# Shaping an antibody Fv against a Pseudomonas carrier domain-containing protein

The target, possibly a single domain of this Pseudomonas protein: MTGNLIEQKIRHFFIEDMVKDNVRNAASTDELDLDSLDQTELRVFLDEDFGIKFSELPDIDPFTTIEEIVEFIQKHSRIETV

The starting antibody Fv: VH: QVQLQQWGAGLLKPSETLSLTCAVYGGSFRNVVWSWIRQPPGKGLEWIGEIDGSEITNYNPSLKSRVTMSVDTSKNQFSLKVSSVTAADTAVYFCARMEISGVGLDVWGKGTTVTVSS VL: QSVLTQPPSASGTPGQRVSISCSGSSSNHYSDYVWWYQQLPGTAPKLLIFRNDERPSGVPDRFSGSKSGTSASLAISGLRSEDEADYYCAADVRTNKEDVFGTGTKVTVL

Computed backbone of the complex, before any changes:
């Protein structure tokens, strides 16, 4: 139900926080050119904004597309149970 | 437990603006998405739009020209306006929330009946 | 255009299994995930299934979901009278940046 809004938040992160201007015109399926520092900053963003603790997950391959990141967030979201 | 309470004018004349408010109790405004959904009498659910705490929004394309949603984080409230109403806007209007990371609409308001006179 | 099609009704006797389909248009790009909502008469909808086949806390395991391609299904096993309700699937339509509910299925317990 929130995949489109998640994508908008990811695009904002890349464009405004990481200054990746090429993302403005990238399709969600386009391969992103993310280096290892970019991947580290993305993981920090996912922890801070979506509550995804990579220390609690098996080794995850580097992200390559916006669509992949959106689906990963939807799969690994934390649900408050209390 | 997160709870939603909703209110607004229930009887409108054609061309008026529908205005509804939903207040959030017992929960964070962070990392959630707030939605409005409506249901005409005897019909199915229609998604109106969604907004997050930073006012990033998506609207139903068929309603987009008439719909505005907003957030007041200081009051833990979000609101819906639908301009230029007609009889076709008669429905029960629900506010709802979801976790931003794909859980679904897990908390719903009780609904507000809005009738647009003919 | 952005339509998730469900049968308008389904019925069964207590103890039976009832299945409800949910199909998207081939012209739309939907997300991989489908949600299901239950609406008891006179009440707000309630989240029943998320991420195709997962249940929130408090939803009995006789409710199950599945998805294959653009088609999804909700099954109610061990049907009970309290299951008489309207059921809606939902998905994200990526083409239009919209969320969509299915047309709805009224389940009647005979």
């Amino acid at each position: 139900m929130t995949g489109n809004l998640i994508e908008q938040k990811i695009r904002h992160f890349f464009i405004e926080d990481m200054v990746k201007d090429n993302v403005r015109n990238a399709a969600s399926t386009d391969e992103l050119d993310l280096d290892s520092l970019d991947q580290t900053e993305l993981r920090v963003f996912l922890d801070e904004d979506f509550g995804i603790k990579f220390s609690e997950l098996p080794d995850i391959d580097p992200f390559t597309t916006i669509e992949e990141i959106v689906e990963f967030i939807q799969k690994h979201s934390r649900i408050e149970t209390v | 437990q997160v709870q939603l309470q909703q209110w607004g004018a229930g009887l409108l004349k054609p061309s008026e603006t529908l205005s509804l408010t939903c207040a959030v109790y017992g929960g964070s405004f962070r990392n959630v998405v707030w939605s409005w959904i409506r249901q005409p009498p005897g019909k199915g659910l229609e998604w109106i739009g969604e907004i997050d705490g930073s006012e990033i929004t998506n609207y139903n394309p068929s309603l987009k020209s008439r719909v505005t949603m907003s957030v007041d984080t200081s009051k833990n409230q979000f609101s819906l306006k639908v301009s230029s109403v007609t009889a076709a806007d008669t429905a029960v209007y629900f506010c709802a929330r979801m976790e931003i990371s794909g859980v679904g609409l897990d908390v719903w308001g009780k609904g507000t009946t809005v009738t647009v006179s003919s | 255009q952005s339509v998730l099609t469900q049968p308008p009704s389904a019925s069964g006797t207590p103890g039976q299994r009832v299945s409800i389909s949910c199909s998207g248009s081939s012209s739309n790009h939907y997300s991989d995930y489908v949600w299901w909502y239950q609406q008891l008469p006179g009440t707000a909808p309630k989240l029943l299934i998320f991420r195709n086949d997962e249940r929130p806390s408090g939803v009995p395991d006789r409710f199950s979901g599945s998805k294959s391609g653009t088609s999804a299904s909700l099954a109610i096993s061990g049907l009970r009278s309290e299951d008489e309700a309207d059921y809606y699937c939902a998905a994200d339509v990526r083409t239009n940046k919209e969320d969509v509910f299915g047309t709805g299925t009224k389940v009647t317990v005979l």

Antibody residues are marked HC (heavy chain) or LC (light chain), and unmarked residues belong to the target. Numbering runs sequentially along each chain. Every structure and outcome here is a computed prediction, not a laboratory measurement.

The site brings together both ends of the target. At the N-terminal end, Met1 lies among LC Trp35, LC Asp92, LC Asp99 and HC Met98. In the helix that follows, CDR-L3 hydrogen bonds to Asn4, while the heavy chain covers Leu5, Ile6, Gln8 and Lys9. CDR-L1, CDR-L2 and CDR-H3 face the C-terminal helix, which carries Glu67, Glu71 and Gln74, and the tail beyond it.

## The rim and the N-terminal helix

The first candidate puts histidine in place of HC Asn31, a CDR-H1 residue that only grazes target Asp49. Predicted binding is essentially unchanged, and the starting design remains the running best. The histidine rests against Asp49 and hydrogen bonds to its backbone, but a bond at the rim may be worth little more than the bond to water it replaces.

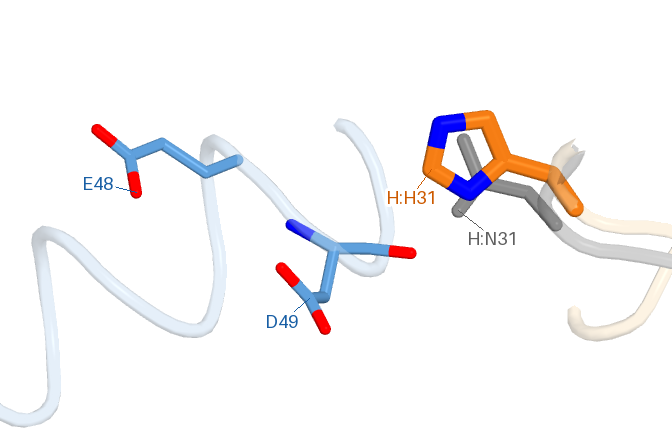
Histidine in place of HC Asn31 near target Glu48 and Asp49, with the old side chain gray, the new one orange and target residues blue. Here and below, any dashes link polar atoms that lie close in one sampled model; some don't hold up in repeat predictions, and the text doesn't count them.

In CDR-L3, tyrosine goes in place of LC Glu98, whose backbone hydrogen bonds to target Asn4. The swap is predicted to be harmless but offers no gain, so it is not kept. Tyrosine makes the same bond, as one might expect of a contact that uses only the main chain.

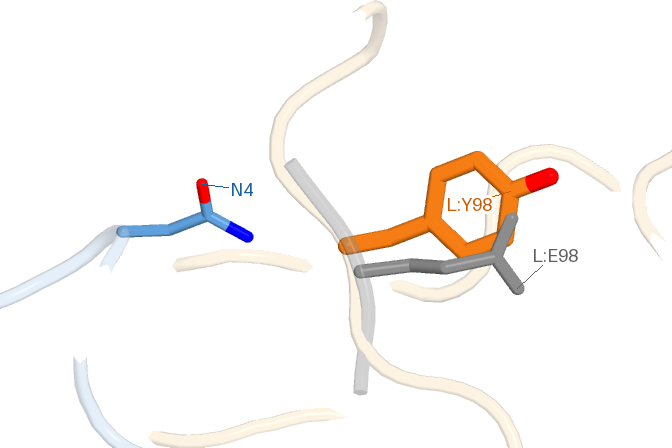
Tyrosine in place of LC Glu98, beside target Asn4.

Three swaps then come together: threonine in place of HC Glu50, methionine in place of HC Ile100 and isoleucine in place of LC Asp99. The glutamate touches target Leu5 and the aspartate touches Met1, while the isoleucine of CDR-H3 sits among Leu5, Ile6, Lys9 and Phe50, its backbone bonded to Thr2. This candidate underperforms badly in silico and is dropped. It cannot be placed reliably on the target, and the loss cannot be assigned to any one swap.

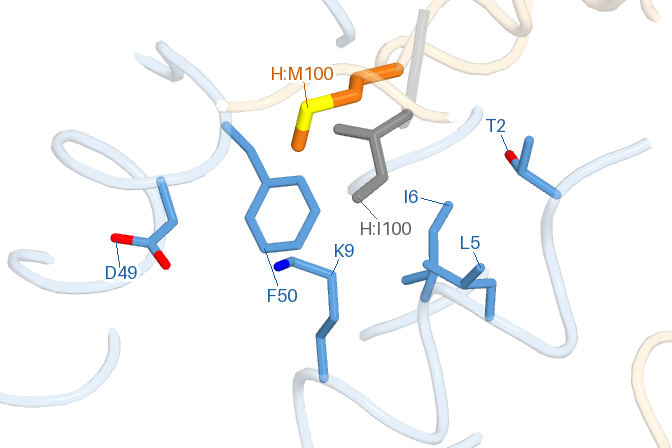
Methionine in place of HC Ile100, laid onto the earlier pose among target Leu5, Ile6, Lys9 and Phe50.

## The C-terminal helix and tail

Next is leucine in place of LC Arg51, which reaches from CDR-L2 to hydrogen bond with target Ser77 and the backbone of Gln74. Predicted binding is improved, and this becomes the running best. Leucine lies against Gln74 and Lys75, and HC Gly102 gains a main-chain bond to Gln74. The bond to Thr2 also passes from HC Ile100 to HC Ser101. A compact hydrophobe probably suits the aliphatic stems of Gln74 and Lys75, and may let CDR-H3 settle differently.

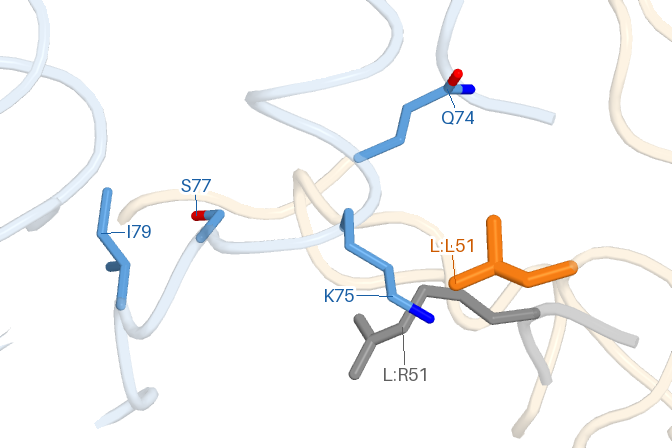
Leucine in place of LC Arg51, with target Gln74, Lys75, Ser77 and Ile79.

On that background, lysine is tried in place of LC His29, a CDR-L1 residue that hydrogen bonds to target Glu67. The result is inferior by the score, so histidine stays. Despite its complementary charge, lysine finds no stable partner, and the salt bridge from LC Arg94 to Glu67 disappears, as does the bond from HC Gly102 to Gln74. The shorter, stiffer histidine may simply present its polar group in a better position.

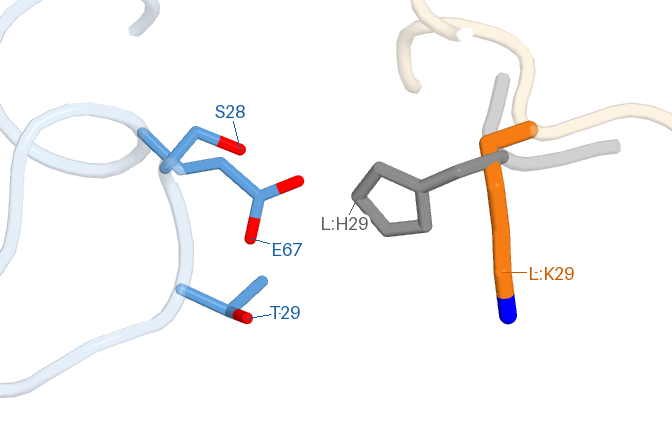
Lysine in place of LC His29, near target Ser28, Thr29 and Glu67.

At the base of CDR-H3, leucine goes in place of HC Arg97, which just brushes target Thr81. The candidate performs about as well in silico and is not carried forward. Leucine makes no lasting contact. Elsewhere, HC Phe29 and HC Glu99 pick up Ile79, while LC Glu54 loses its salt bridge to Lys75, so small gains and losses may cancel.

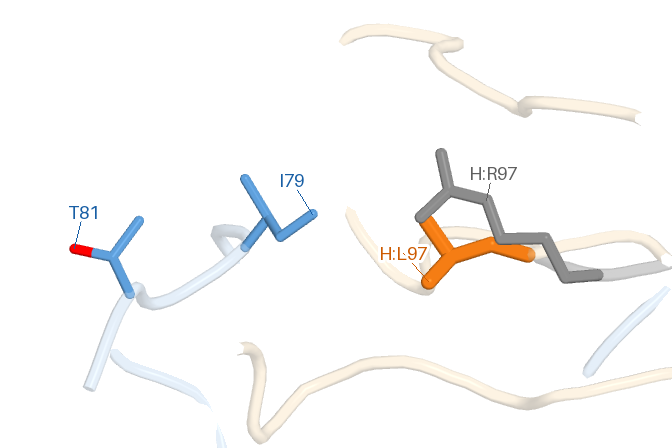
Leucine in place of HC Arg97, near target Ile79 and Thr81.

Another candidate has methionine in place of LC Glu54, the CDR-L2 residue that pairs with target Lys75 in the running best. Predicted binding is sharply reduced, and the swap is rejected. No dependable complex emerges. It is tempting to blame the salt bridge, but the previous candidate loses it at no net cost, so the contacts do not explain a drop this large.

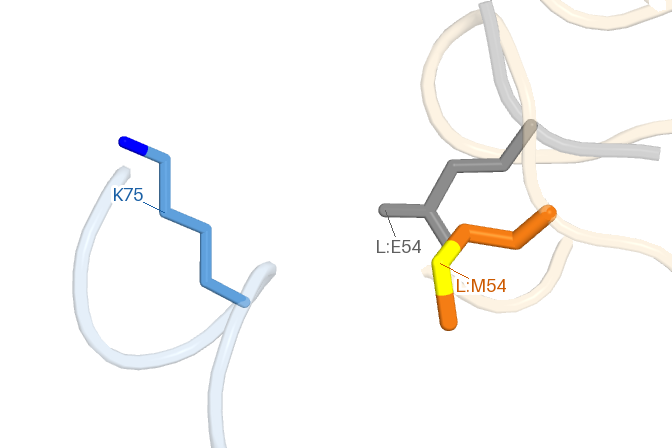
Methionine in place of LC Glu54, beside target Lys75.

Within CDR-H3, leucine is put in place of HC Gly102, whose backbone bonds to that of target Gln74. This is predicted to be very harmful, and glycine is retained. The Fv no longer has a well-defined position on the target. Glycine probably permits a close approach, or a turn in the loop, that a bulky side chain obstructs.

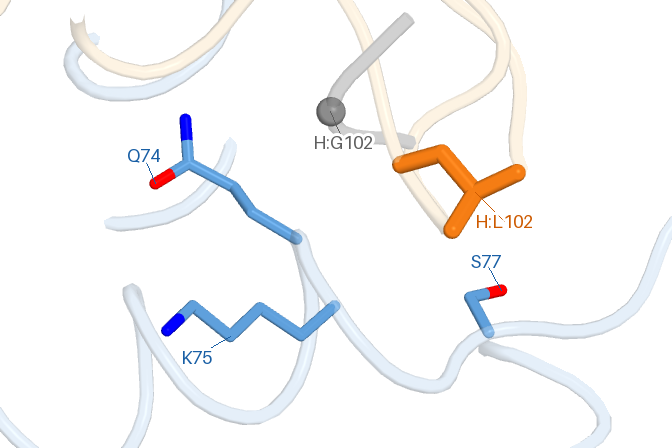
Leucine in place of HC Gly102, with target Gln74, Lys75 and Ser77.

## Around the N-terminus and target Phe50

One candidate combines isoleucine in place of HC Thr57, lysine in place of HC Ser101 and leucine in place of LC Val93. The threonine skims target Gln8, the serine touches Ser77 and bonds through its backbone to Thr2, and the valine backbone bonds to Asn4. The combination is far inferior by the score and is set aside. Lysine reaches target Phe50 and bonds to its backbone, but the other new residues make only glancing contact. The bonds these positions made to Thr2 and Asn4 are gone, along with that from HC Gly102 to Gln74. Lost main-chain pairing plausibly outweighs the new contact, though no single swap can be blamed.

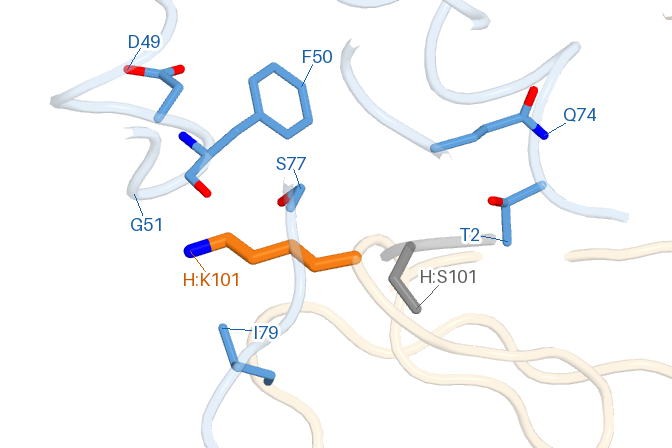
Lysine in place of HC Ser101, with target Thr2, Phe50, Gln74 and Ser77.

Lysine is then tried in place of LC Asp99, which lies against target Met1. The candidate underperforms by a wide margin in silico and is discarded. With no trustworthy complex to inspect, one can only infer that a longer, positive side chain fits poorly around Met1, perhaps repelling the target's free amino terminus.

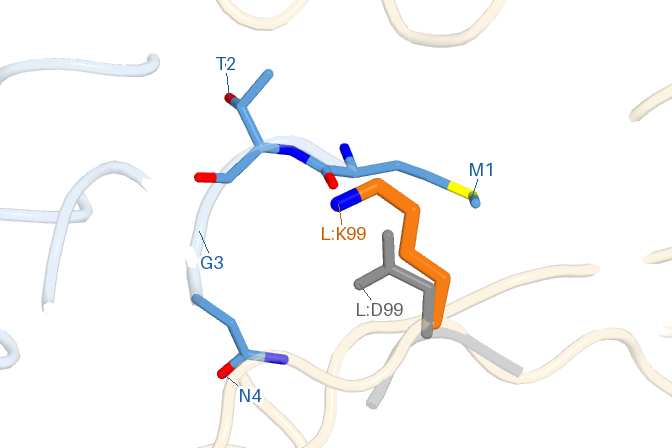
Lysine in place of LC Asp99, laid onto the earlier pose beside target Met1 through Asn4.

Back in CDR-H1, tryptophan goes in place of HC Asn31, which now touches target Ile79. Predicted binding is greatly reduced, so asparagine remains. The placement of the Fv becomes uncertain. Since histidine is tolerated here in the starting design, the trouble may be the size of the indole ring beside the target's tail.

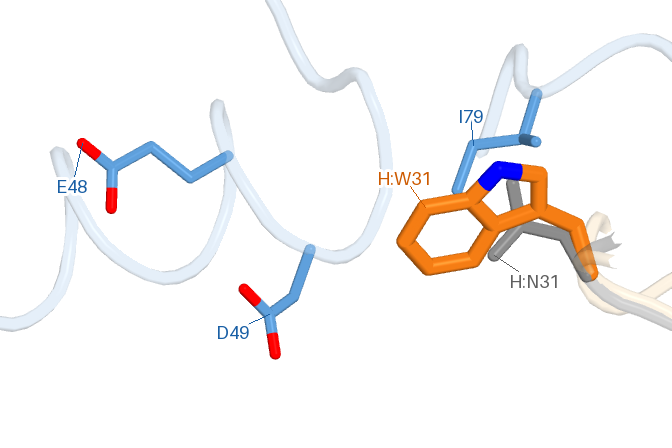
Tryptophan in place of HC Asn31, laid onto the earlier pose near target Glu48, Asp49 and Ile79.

The next swap is threonine in place of HC Ile100, which nestles among target Ile6, Lys9 and Phe50 and now bonds through its backbone to Ser77. It is predicted to be severely harmful and is not kept. No convincing binding arrangement survives. Threonine preserves the branched shape but is smaller and polar, which suggests that this patch needs hydrophobic bulk.

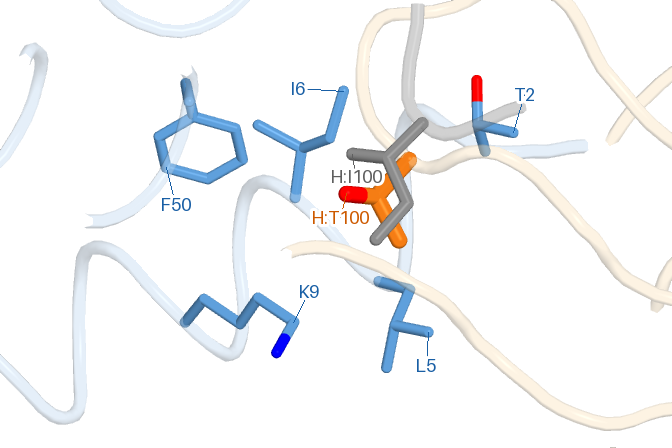
Threonine in place of HC Ile100, among target Leu5, Ile6, Lys9 and Phe50.

Lysine in place of HC Thr57 comes with glutamine in place of LC Asp92 and histidine in place of LC Val93. The threonine hardly reaches target Gln8, the aspartate touches Met1 and bonds to the Gly3 backbone, and the valine backbone holds Asn4. By the score this candidate is far inferior, and the running best stands. Its contacts cannot be read reliably. Disturbing the fit of CDR-L3 to the N-terminus is a reasonable guess, but the swaps are not tested separately.

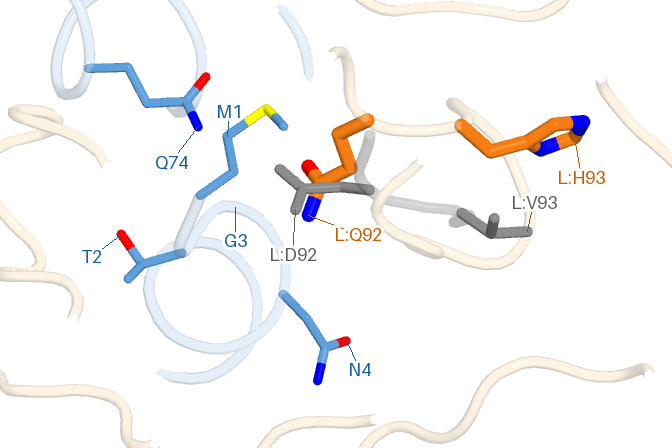
Glutamine in place of LC Asp92 and histidine in place of LC Val93, with target Met1 through Asn4 and Gln74.

On the heavy-chain side of the same region, alanine goes in place of HC Met98, which contacts target Met1 and Thr2. This candidate outperforms the running best in silico and replaces it. Alanine itself scarcely reaches Thr2, but HC Val33 now meets that residue, and LC Tyr33 gains a bond to the Glu71 backbone. Trimming the side chain may give the N-terminus room to seat more comfortably.

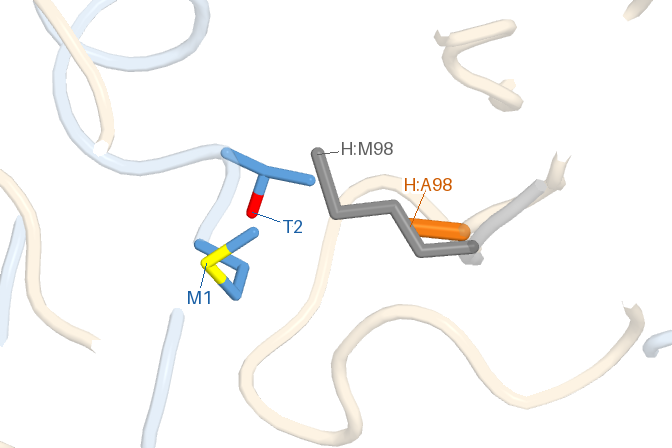
Alanine in place of HC Met98, beside target Met1 and Thr2.

With LC Leu51 and HC Ala98 carried forward, a candidate adds tyrosine in place of LC Glu54, serine in place of LC Lys97 and isoleucine in place of LC Asp99. The glutamate now only grazes target Lys75, while the lysine lies against Asn4 and the aspartate against Met1. Predicted binding is much reduced, and none of the swaps is kept. There is no credible complex to examine. Both acidic positions are sensitive to other single swaps, so either could contribute.

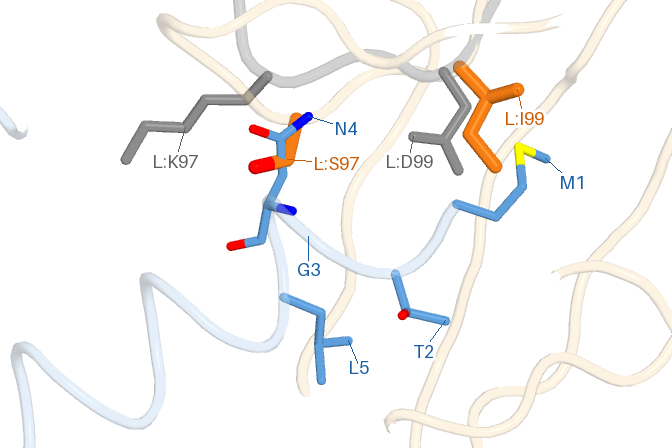
Serine in place of LC Lys97 and isoleucine in place of LC Asp99, laid onto the earlier pose with target Met1 through Leu5.

## Target Glu71 and the tail

Another combination is glutamine in place of HC Glu99, lysine in place of LC Asp32 and phenylalanine in place of LC Tyr33. The glutamate touches target Thr81, the aspartate sits against the similarly charged Glu71, and the tyrosine contacts Glu71 and Gln74, bonding to the Glu71 backbone. Together the swaps are predicted to be helpful, and all three enter the running best.

Glutamine hydrogen bonds to the backbone of Ile79 and Glu80, and lysine forms a salt bridge with Glu71. Phenylalanine gives up the tyrosine's bond but spreads across Glu71, Gln74 and Lys75. Removing negative charge opposite an acidic surface is a likely benefit, although the gain belongs to the set as a whole.

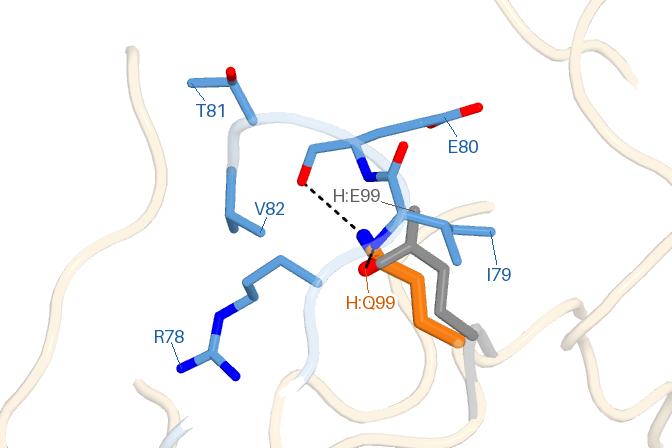
Glutamine in place of HC Glu99, alongside target Arg78 through Val82.

Leucine is then tried in place of HC Gln99, which touches target Ile79 and bonds to the tail's backbone. The candidate is inferior by the score, so glutamine stays. Leucine lies against Ile79 and Thr81, but its side chain cannot hydrogen bond. This suggests that the amide is useful, without showing how much it contributes relative to the original glutamate.

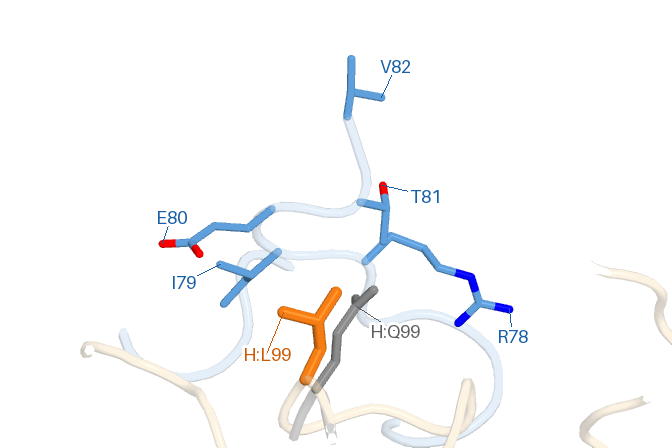
Leucine in place of HC Gln99, alongside target Arg78 through Val82.

A further candidate carries asparagine in place of HC Ile56, tryptophan in place of HC Ser101 and threonine in place of LC Phe50. The isoleucine covers target Leu5 and Gln8, the serine meets Thr2 and Ser77, and the framework phenylalanine supports Val82. It underperforms heavily in silico and is dropped. No reliable placement is found. Lost hydrophobic contact and crowding in CDR-H3 are both possible causes, and this combination cannot distinguish them.

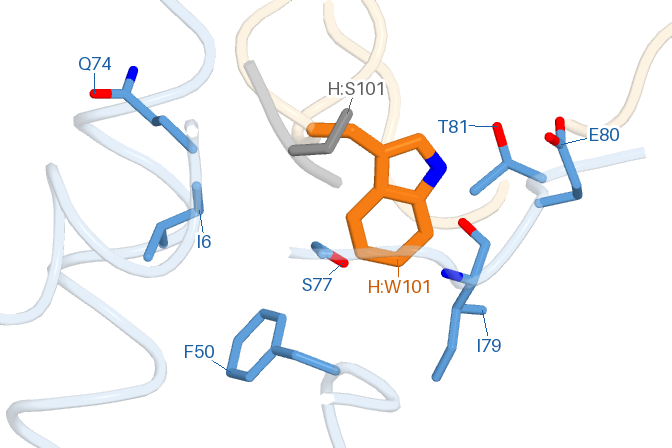
Tryptophan in place of HC Ser101, with target Ile6, Phe50, Gln74, Ser77 and Ile79.

## The whole interface

The best design overall: VH: QVQLQQWGAGLLKPSETLSLTCAVYGGSFRNVVWSWIRQPPGKGLEWIGEIDGSEITNYNPSLKSRVTMSVDTSKNQFSLKVSSVTAADTAVYFCARAQISGVGLDVWGKGTTVTVSS VL: QSVLTQPPSASGTPGQRVSISCSGSSSNHYSKFVWWYQQLPGTAPKLLIFLNDERPSGVPDRFSGSKSGTSASLAISGLRSEDEADYYCAADVRTNKEDVFGTGTKVTVL

It carries HC Ala98, HC Gln99, LC Lys32, LC Phe33 and LC Leu51, and its predicted binding is greatly improved over the start, with a confidently modelled interface.

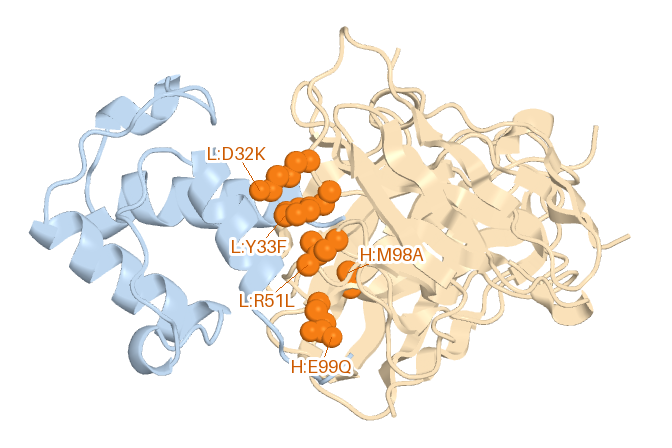
The final complex, with the target pale blue, the binder pale orange and the side chains that differ from the start as orange spheres.

The predictions favor a binder that holds both ends of this target, with CDR-H3 between them. That loop does best with a small residue at HC 98 beside Met1 and Thr2, a hydrogen-bonding amide at HC 99 along the tail, hydrophobic isoleucine at HC 100 against Ile6 and target Phe50, and glycine at HC 102 against Gln74. Around the N-terminus, they favor keeping LC Asp99 and the CDR-L3 bonds to Gly3 and Asn4. The case for LC Asp92, LC Val93 and HC Ser101 rests only on contacts and combined swaps.

Along the C-terminal helix, the preferred surface offers leucine at LC 51 to Gln74 and Lys75 and, as part of a set, phenylalanine at LC 33 and a positive charge at LC 32 opposite Glu71. LC His29 and LC Glu54 are best retained. The changes to avoid are added bulk at HC 102, a very large ring at HC 31, a small polar residue at HC 100, charge reversal at LC 99, and new side-chain contacts made at the expense of the main-chain bonds to Asn4 and Gln74.